# Nanobody recognition of a bacterial DUF4242 domain-containing protein

Target, a bacterial DUF4242 domain-containing protein: MPRYVVERDLPDAGKLSSSDLQGISQKSCDVLEQLGPKVQWVESYVTDDKVYCVYISPDETLIRKHAELGEFPVTSIKEVKTIIDPTTAE

Starting nanobody, numbered sequentially along its chain: EVQLLESGGGLVQPGGSLRLSCAASGRTFLALTMAWFRQAPGKERELVSEIDLGGSTNYADSVKGRFTISRDNSKNTLYLQMNSLKPEDTAVYYCNAGAYSGGRREDYWGQGTLVTVSS

Structure prediction before any mutation:
Amino acid sequence: MPRYVVERDLPDAGKLSSSDLQGISQKSCDVLEQLGPKVQWVESYVTDDKVYCVYISPDETLIRKHAELGEFPVTSIKEVKTIIDPTTAE
Amino acid sequence: EVQLLESGGGLVQPGGSLRLSCAASGRTFLALTMAWFRQAPGKERELVSEIDLGGSTNYADSVKGRFTISRDNSKNTLYLQMNSLKPEDTAVYYCNAGAYSGGRREDYWGQGTLVTVSS
Repeated sequence: MPRYVVERDLPDAGKLSSSDLQGISQKSCDVLEQLGPKVQWVESYVTDDKVYCVYISPDETLIRKHAELGEFPVTSIKEVKTIIDPTTAE
Repeated sequence: EVQLLESGGGLVQPGGSLRLSCAASGRTFLALTMAWFRQAPGKERELVSEIDLGGSTNYADSVKGRFTISRDNSKNTLYLQMNSLKPEDTAVYYCNAGAYSGGRREDYWGQGTLVTVSS
């Protein structure tokens, strides 16, 4: 099943409190429960002003619906074509 | 356009209770910290209470134990339960929300609702 990276512009995201992040995460989980098991949230990387979210989904449509229902901004959605790590060098 | 709308203000006797509500209208937005502020005549606007998206709260010392802030994240609605009201609580109460909208962080204010505590 395809993997996607979603880029979100969230000014001062790196300064969000653990309580704010818990609330955002809960909102994401609640929306995912609404959408059903086909879309899975893997993890998100919170930086100073951007958040990069990783999903497993059959297509981009469910990822956009998750963002709409959760009110999360979307700057870009990119399908992962391949994954590399140090073992790829071997 | 997002608009915050307060309701629930009115006249109440000392020792009484009121429940304020603030609802967002217009397009949806990701509200982070929501807050109640108040402004009495001739005074500066002051923070009464705030609550973040995860439910962590803060209260001004003058209202601790008497006021309870809460929110319904599914409806983007903010509440303030005000008990044991005193004449000193008389003010216009304003709803405030810091939110992400369209990739920007913006600050929204309601128009206010009047609370009068008097015999």

All structures and binding effects described here are predicted by computation, and none has been measured.

## Step 1: F29->R/D52->Y

In the binder's CDR1, F29 only grazes target E71. In CDR2, D52 hydrogen-bonds to target S19 and rests against target D20 despite their shared negative charge.

The pair is predicted to destabilize the complex, so the starting design remains the baseline. No reliable binding geometry emerges. Tyrosine removes the charge repulsion but may be too long to replace aspartate beside S19, though the arginine could also be responsible.

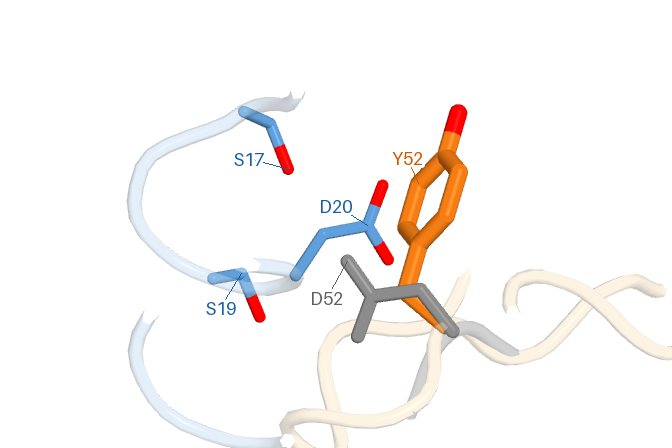
D52->Y laid onto the baseline pose near target S17, S19 and D20, with the old side chain gray, the new one orange and target residues blue. Dashes in these pictures mark polar contacts in a single prediction; some don't hold up in repeat predictions, and the text doesn't count them.

## Step 2: D52->G/R104->N

Binder D52 now gives up the side chain that bonds to target S19. In CDR3, R104, which brushes target P11, becomes neutral.

This variant is expected to be a weaker binder and is set aside. Its placement is uncertain, but glycine cannot supply a side-chain hydrogen bond, a loss that may outweigh any relief from repulsion.

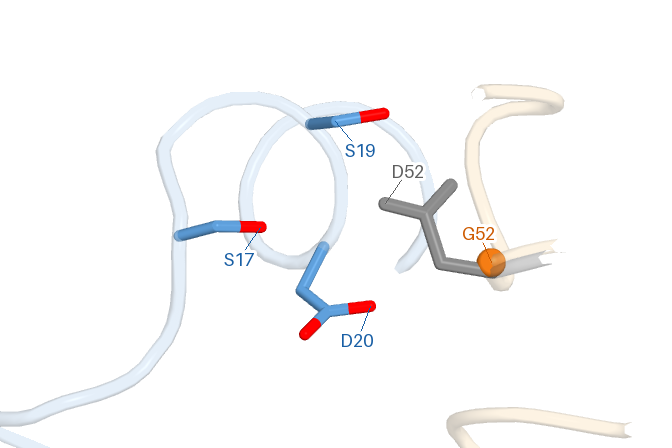
D52->G on the baseline pose, beside target S17, S19 and D20.

## Step 3: L53->I/S56->K

Both mutations lie in CDR2. Binder L53 rests on G23 and I24 in a target helix, while S56 has only a glancing contact with target S19.

Together they are predicted to stabilize the complex greatly, and both enter the baseline. I53 keeps the leucine's partners and adds target D20, whereas K56 stays peripheral. Binder D52 stops packing on D20, and binder G54 loses a backbone hydrogen bond to S19. Isoleucine branches nearer the backbone than leucine, which may suit the shallow surface at G23. Lysine could also offset the nearby acidic charges, and the two effects cannot be separated.

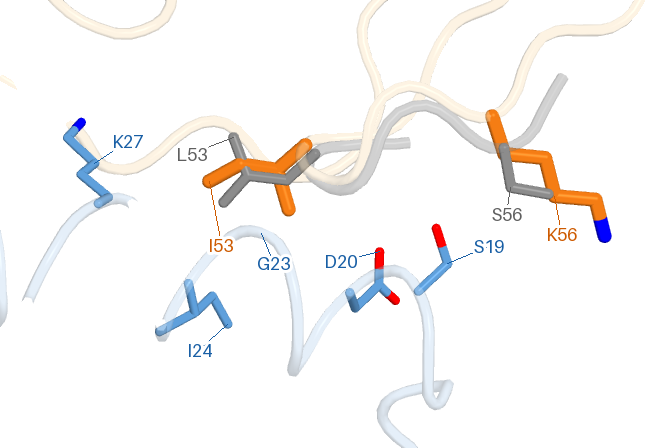
L53->I/S56->K with target S19, D20, G23, I24 and K27.

## Step 4: I53->K/G103->M

Binder I53 covers target D20, G23 and I24, and G103 in CDR3 skims target D9, P11 and P73.

A much weaker binder is expected, and neither mutation is kept. No dependable pose is found. Lysine would bring a charge onto a largely nonpolar patch, while methionine may crowd CDR3 or restrict its shape.

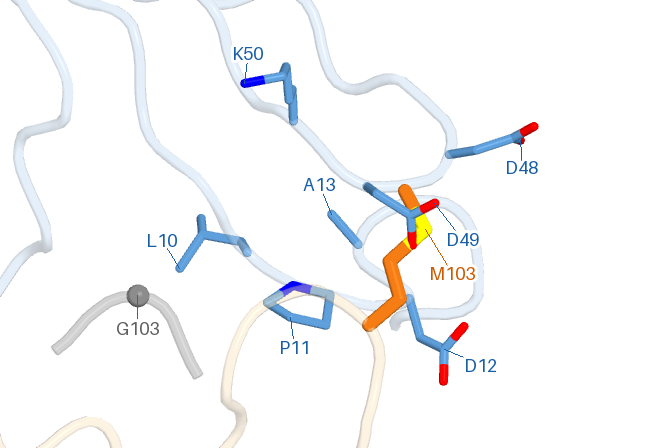
G103->M on the baseline pose, near target P11, D12 and D49.

## Step 5: T28->N/I53->L/R105->H

In the baseline, T28 of CDR1 lies against target E71, I53 sits on the target helix, and R105 of CDR3 lightly meets target P11, D12 and L16.

The combination is predicted to destabilize the complex severely and is dropped. The model cannot settle on an orientation. Restoring leucine plausibly forfeits the packing on target D20, but the starting design docks with leucine, so other differences probably contribute.

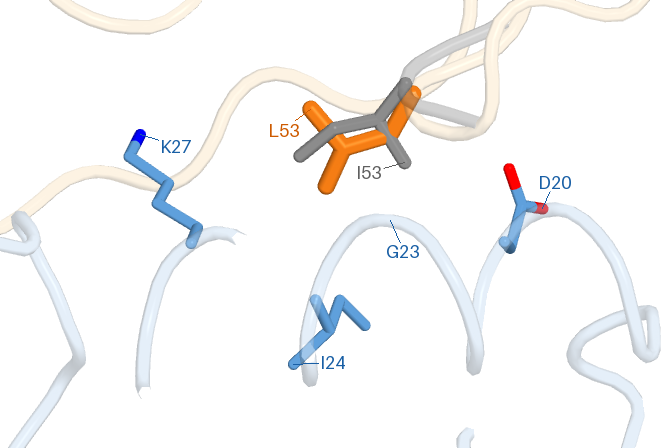
I53->L beside target D20, G23, I24 and K27.

## Step 6: I53->T/G54->Q/Y100->W

Next to the helix-packing I53, binder G54 grazes target S19 and G23. In CDR3, Y100 lies against target L10 and P11 and hydrogen-bonds to the P11 backbone.

Predicted binding is far weaker, leaving the baseline unchanged. With no trustworthy pose, all three mutations are suspects: threonine offers less nonpolar surface, glutamine adds bulk near the helix, and tryptophan lacks the tyrosine hydroxyl.

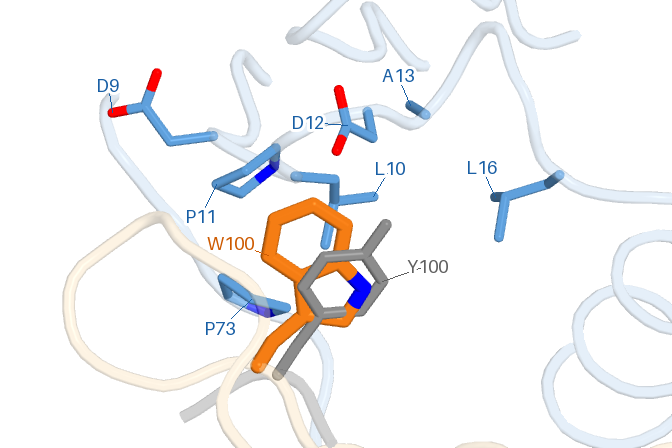
Y100->W on the baseline pose, among target L10, P11, D12 and L16.

## Step 7: D52->I/G54->T/Y100->K

This step replaces binder D52 and Y100, the hydrogen-bond partners of target S19 and P11, along with G54 at the edge of the target helix.

The result is expected to be a much weaker binder and is not retained. Its contacts cannot be assigned. Isoleucine has no polar group to offer S19, and flexible lysine is probably a poor substitute for a flat ring against proline.

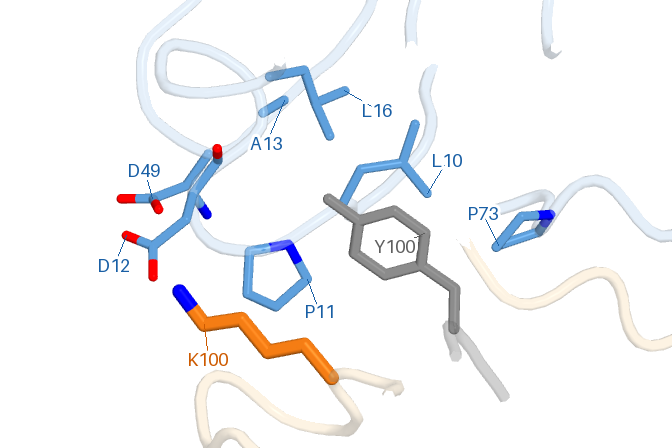
Y100->K on the baseline pose, near target L10, P11 and D12.

## Step 8: F29->N/D52->H/G103->K

Binder F29 and G103 make marginal contacts, the former with target E71 and the latter around target P11. Binder D52 bonds to target S19, close to the acidic D20.

These mutations are predicted to destabilize the complex strongly, and the baseline stands. No clear docking emerges. A more positive binder might seem suited to this acidic surface, but any attraction apparently fails to compensate for altered shape or hydrogen bonding.

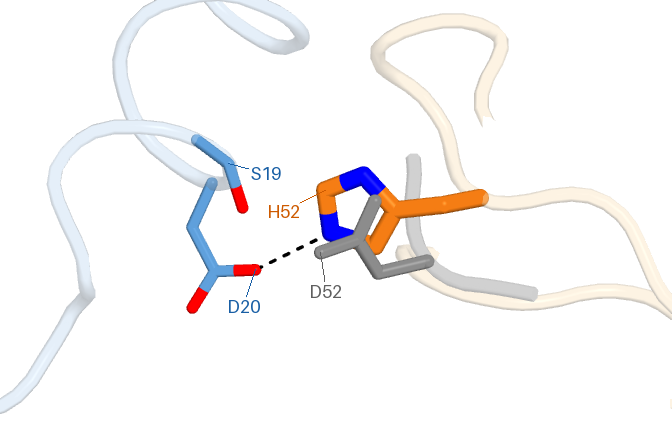
D52->H next to target S19 and D20.

## Step 9: F29->V/G54->P

Valine replaces the binder ring that brushes target E71, and proline replaces the glycine beside target S19 and G23.

The variant is expected to bind far more weakly and is discarded. Its geometry is unresolved. Proline restricts the backbone and could bend the CDR2 turn that presents binder D52 and I53, although a cost from valine cannot be excluded.

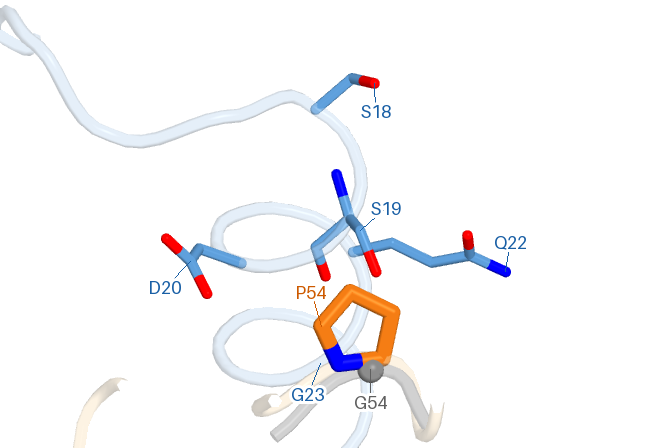
G54->P on the baseline pose, facing target S19, Q22 and G23.

## Step 10: F29->V/G103->W

The same replacement near target E71 now accompanies a large ring at binder G103, which lightly contacts target D9, P11 and P73.

A large destabilization of the complex is predicted, so both mutations are left behind. There is no convincing pose to inspect. Tryptophan may not fit the CDR3 turn, or the valine shared with step 9 may disturb CDR1.

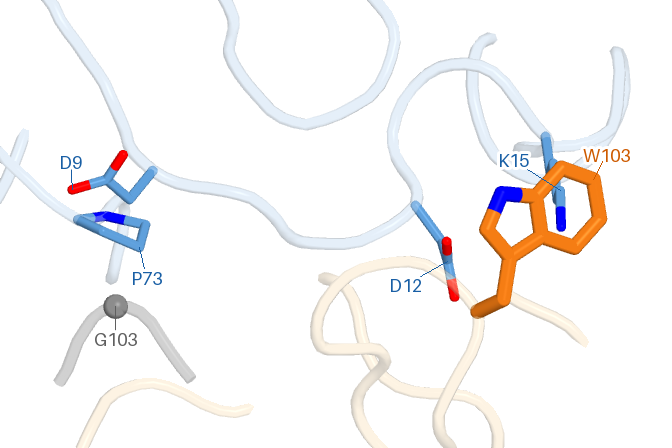
G103->W on the baseline pose, with target D9, D12, K15 and P73.

## Step 11: T28->Q/G54->L/R105->P

Binder T28 leans on target E71. G54 skims the target helix, and R105 just reaches target P11, D12 and L16.

This design is expected to be a far weaker binder, and the baseline holds. It cannot be placed reliably. Proline may distort CDR3, and leucine may crowd the helix. Glutamine, threonine, proline and leucine at binder position 54 all appear in poor variants, suggesting a need for glycine, though none is tested alone.

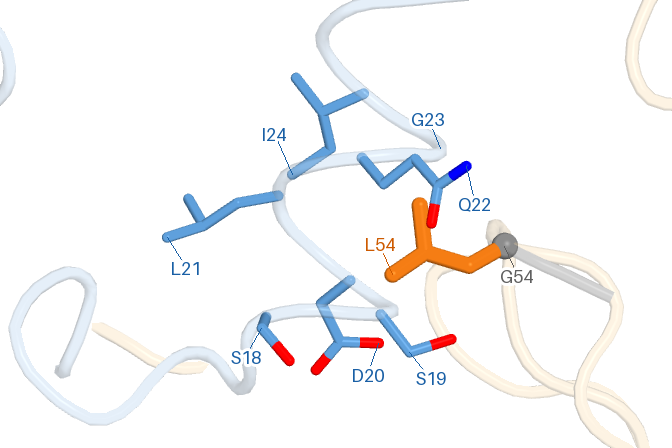
G54->L on the baseline pose, against target S19, D20, Q22 and G23.

## Step 12: I53->L/R104->E

Binder I53, seated on target D20, G23 and I24, reverts to leucine. R104, in slight contact with target P11, reverses its charge.

The pair is predicted to destabilize the complex greatly and is not adopted. The bound arrangement is uncertain. Leucine may fit the helix less well, and glutamate could be repelled by target D9 and D12 in the loop around P11.

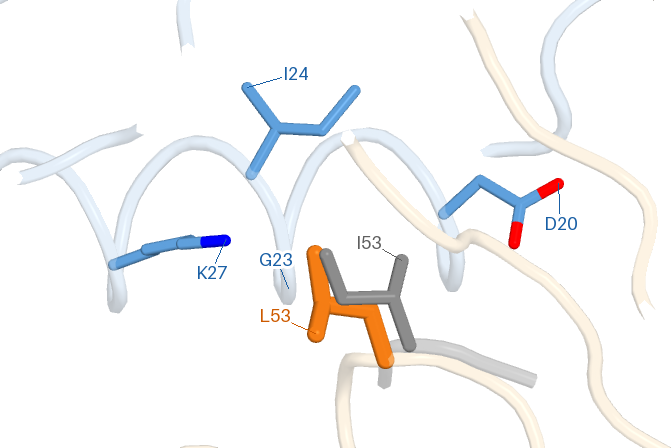
I53->L with target D20, G23, I24 and K27.

## Step 13: T28->S/L32->I

Both changes are conservative and fall in CDR1. In the baseline, binder T28 contacts target E71, and L32 rests on target I24.

The variant is expected to be a stronger binder and becomes the baseline. S28 still meets E71, so the threonine methyl appears dispensable. I32 retains I24 and adds target D20. As at position 53, branching close to the backbone may improve the fit to the helix, although serine could share the credit.

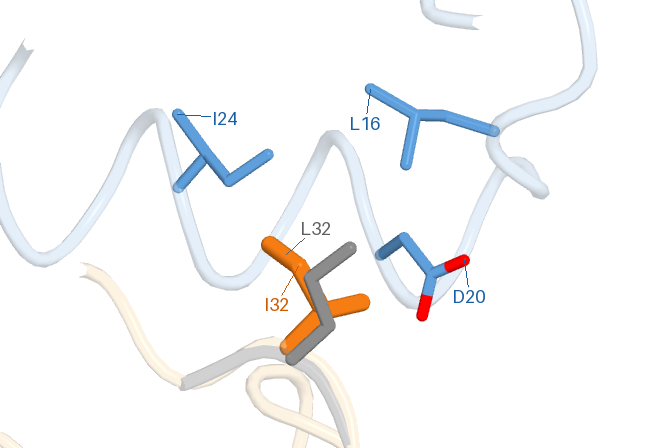
L32->I beside target L16, D20 and I24.

## Step 14: F29->Y/Y100->H

Binder F29, on the fringe of target E71, gains a hydroxyl. Y100, which covers target L10 and P11 and bonds to the P11 backbone, takes a smaller ring.

Much weaker binding is predicted, and neither mutation is carried forward. No credible pose results. Histidine probably cannot match the reach of the tyrosine hydroxyl and offers less packing surface, while the effect at position 29 remains unknown.

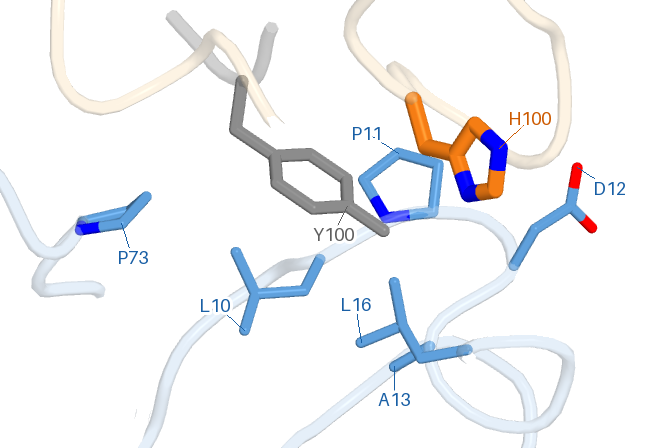
Y100->H on the baseline pose, near target L10, P11 and L16.

## Step 15: F29->M/G98->L/R105->K

Binder F29 grazes target E71, and R105 brushes target P11 and L16. G98 in CDR3 has no persistent contact with the target.

The trio is predicted to stabilize the complex, and all three join the baseline. M29 remains marginal, K105 lightly touches target P11, D12 and L16, and L98 makes no lasting contact. Elsewhere, binder I32 gains packing on L16. The mutated residues' own contacts do not explain the improvement, which may come indirectly from a shift in the loops.

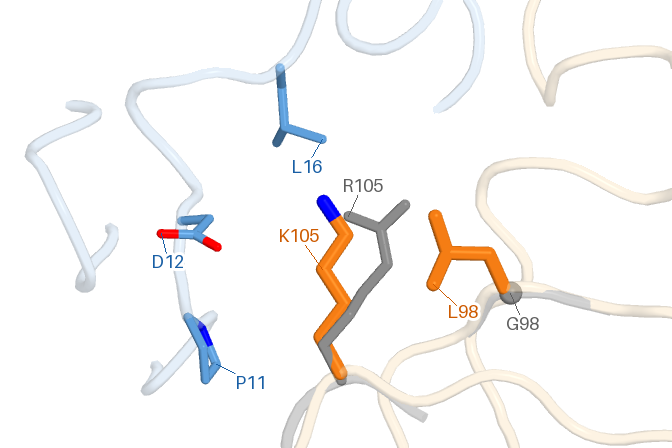
R105->K/G98->L with target P11, D12 and L16.

## Step 16: L30->P/G103->S

Binder L30 in CDR1 nestles against target K27 and F72, while G103 only skims target P11.

This pair is expected to give a much weaker binder and is rejected. Its position on the target is undetermined. Proline would shorten the nonpolar reach toward F72 and constrain CDR1, and serine may cost CDR3 some useful flexibility.

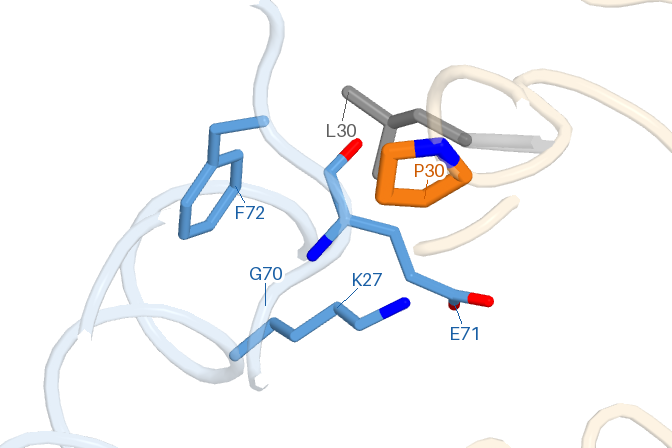
L30->P on the baseline pose, beside target K27, G70, E71 and F72.

## Step 17: M29->F/I53->L

Two binder positions return to their starting residues: M29, which scarcely meets target E71, and I53, which spans target D20, G23 and I24.

The reversions are predicted to destabilize the complex greatly, so the baseline is kept. Here the contacts can still be read. F29 stays marginal, L53 loses D20, and binder I32 loses I24. Binder G54 regains its backbone hydrogen bond to target S19. This largely mirrors step 3 and suggests that snug packing on the helix is worth more than that bond, although position 29 may also contribute.

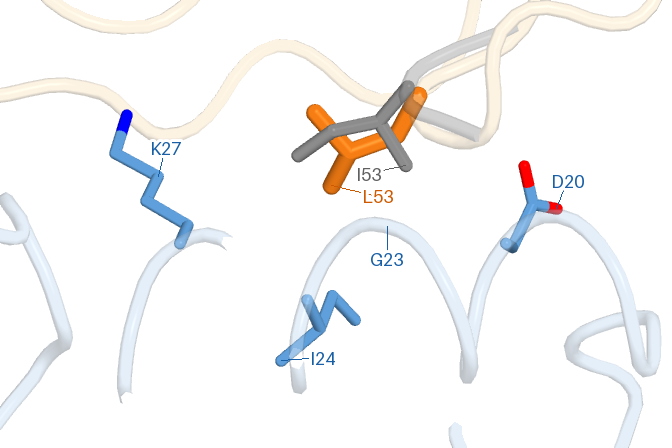
I53->L against target D20, G23, I24 and K27.

## Step 18: M29->V/L30->S/Y100->W

Besides the peripheral M29, this step replaces binder L30, which lies on target K27 and F72, and Y100, which lies on target L10 and P11.

A far weaker binder is expected, and the baseline is unchanged. The complex has no well-defined geometry. Serine removes most of the leucine's nonpolar surface and tryptophan alters ring shape and hydrogen bonding, so separate anchors may be weakened at once.

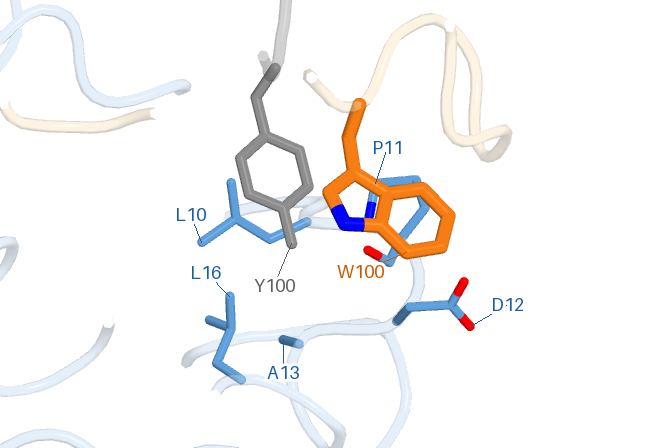
Y100->W on the baseline pose, with target L10, P11, A13 and L16.

## Step 19: D52->R/K56->S/Y100->W

Binder D52 bonds to target S19 near D20, K56 grazes S19, and Y100 bonds to the backbone of target P11.

The set is predicted to destabilize the complex severely and is not kept. Arginine could in principle pair with D20, but no reliable pose supports such a salt bridge. Every variant carrying W100 fares poorly, which casts suspicion on tryptophan without isolating it.

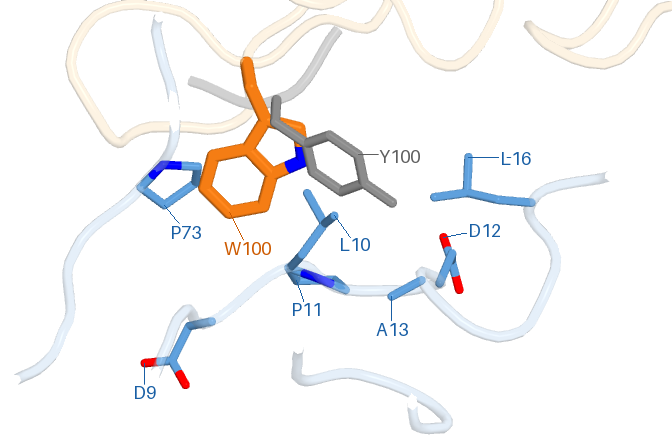
Y100->W among target D9, L10, P11, L16 and P73.

## The resulting design: T28->S/F29->M/L32->I/L53->I/S56->K/G98->L/R105->K

The best design is the baseline reached in step 15: EVQLLESGGGLVQPGGSLRLSCAASGRSMLAITMAWFRQAPGKERELVSEIDIGGKTNYADSVKGRFTISRDNSKNTLYLQMNSLKPEDTAVYYCNALAYSGGRKEDYWGQGTLVTVSS

It combines the mutations of steps 3, 13 and 15 and is expected to be a much stronger binder than the starting nanobody. Its interface is modelled with confidence.

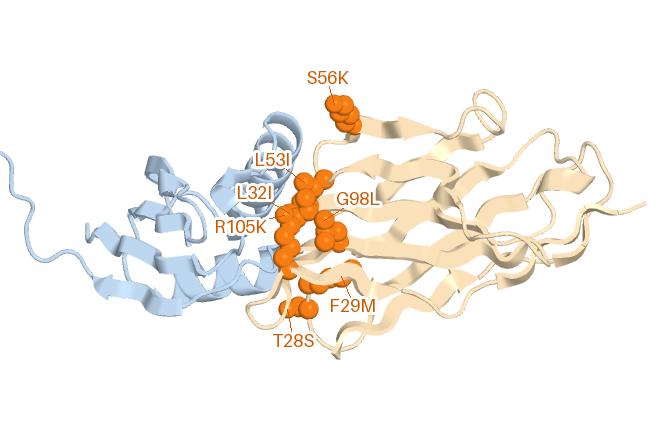
The final complex, with the target pale blue, the binder pale orange and side chains that differ from the start as orange spheres.

## What this target wants from a binder

The predictions favor compact, branched nonpolar side chains against the target helix. Binder I53 covers target D20, G23 and I24, and binder I32 covers target L16, D20 and I24. Isoleucine appears preferable to leucine at both positions, though it always arrives with another mutation. Binder L30 extends the nonpolar contact to target K27 and F72.

Around this core, the favored designs keep binder Y100, with its ring on target L10 and P11 and its hydrogen bond to the P11 backbone. They also keep binder D52 bonded to target S19, despite the like charge nearby. A small polar residue at binder position 28 suits target E71. In the best design the framework contributes too, with N76 hydrogen-bonding to E71 and N73 making a backbone hydrogen bond with target K27.

The predictions disfavor variants that replace binder L30, D52 or Y100, put polar or charged groups at position 53, or add side chains at G54 and G103, although each warning rests on combined mutations. Modest refinements of nonpolar shape that preserve the D52 and Y100 hydrogen bonds offer the best predicted route to a more stable complex.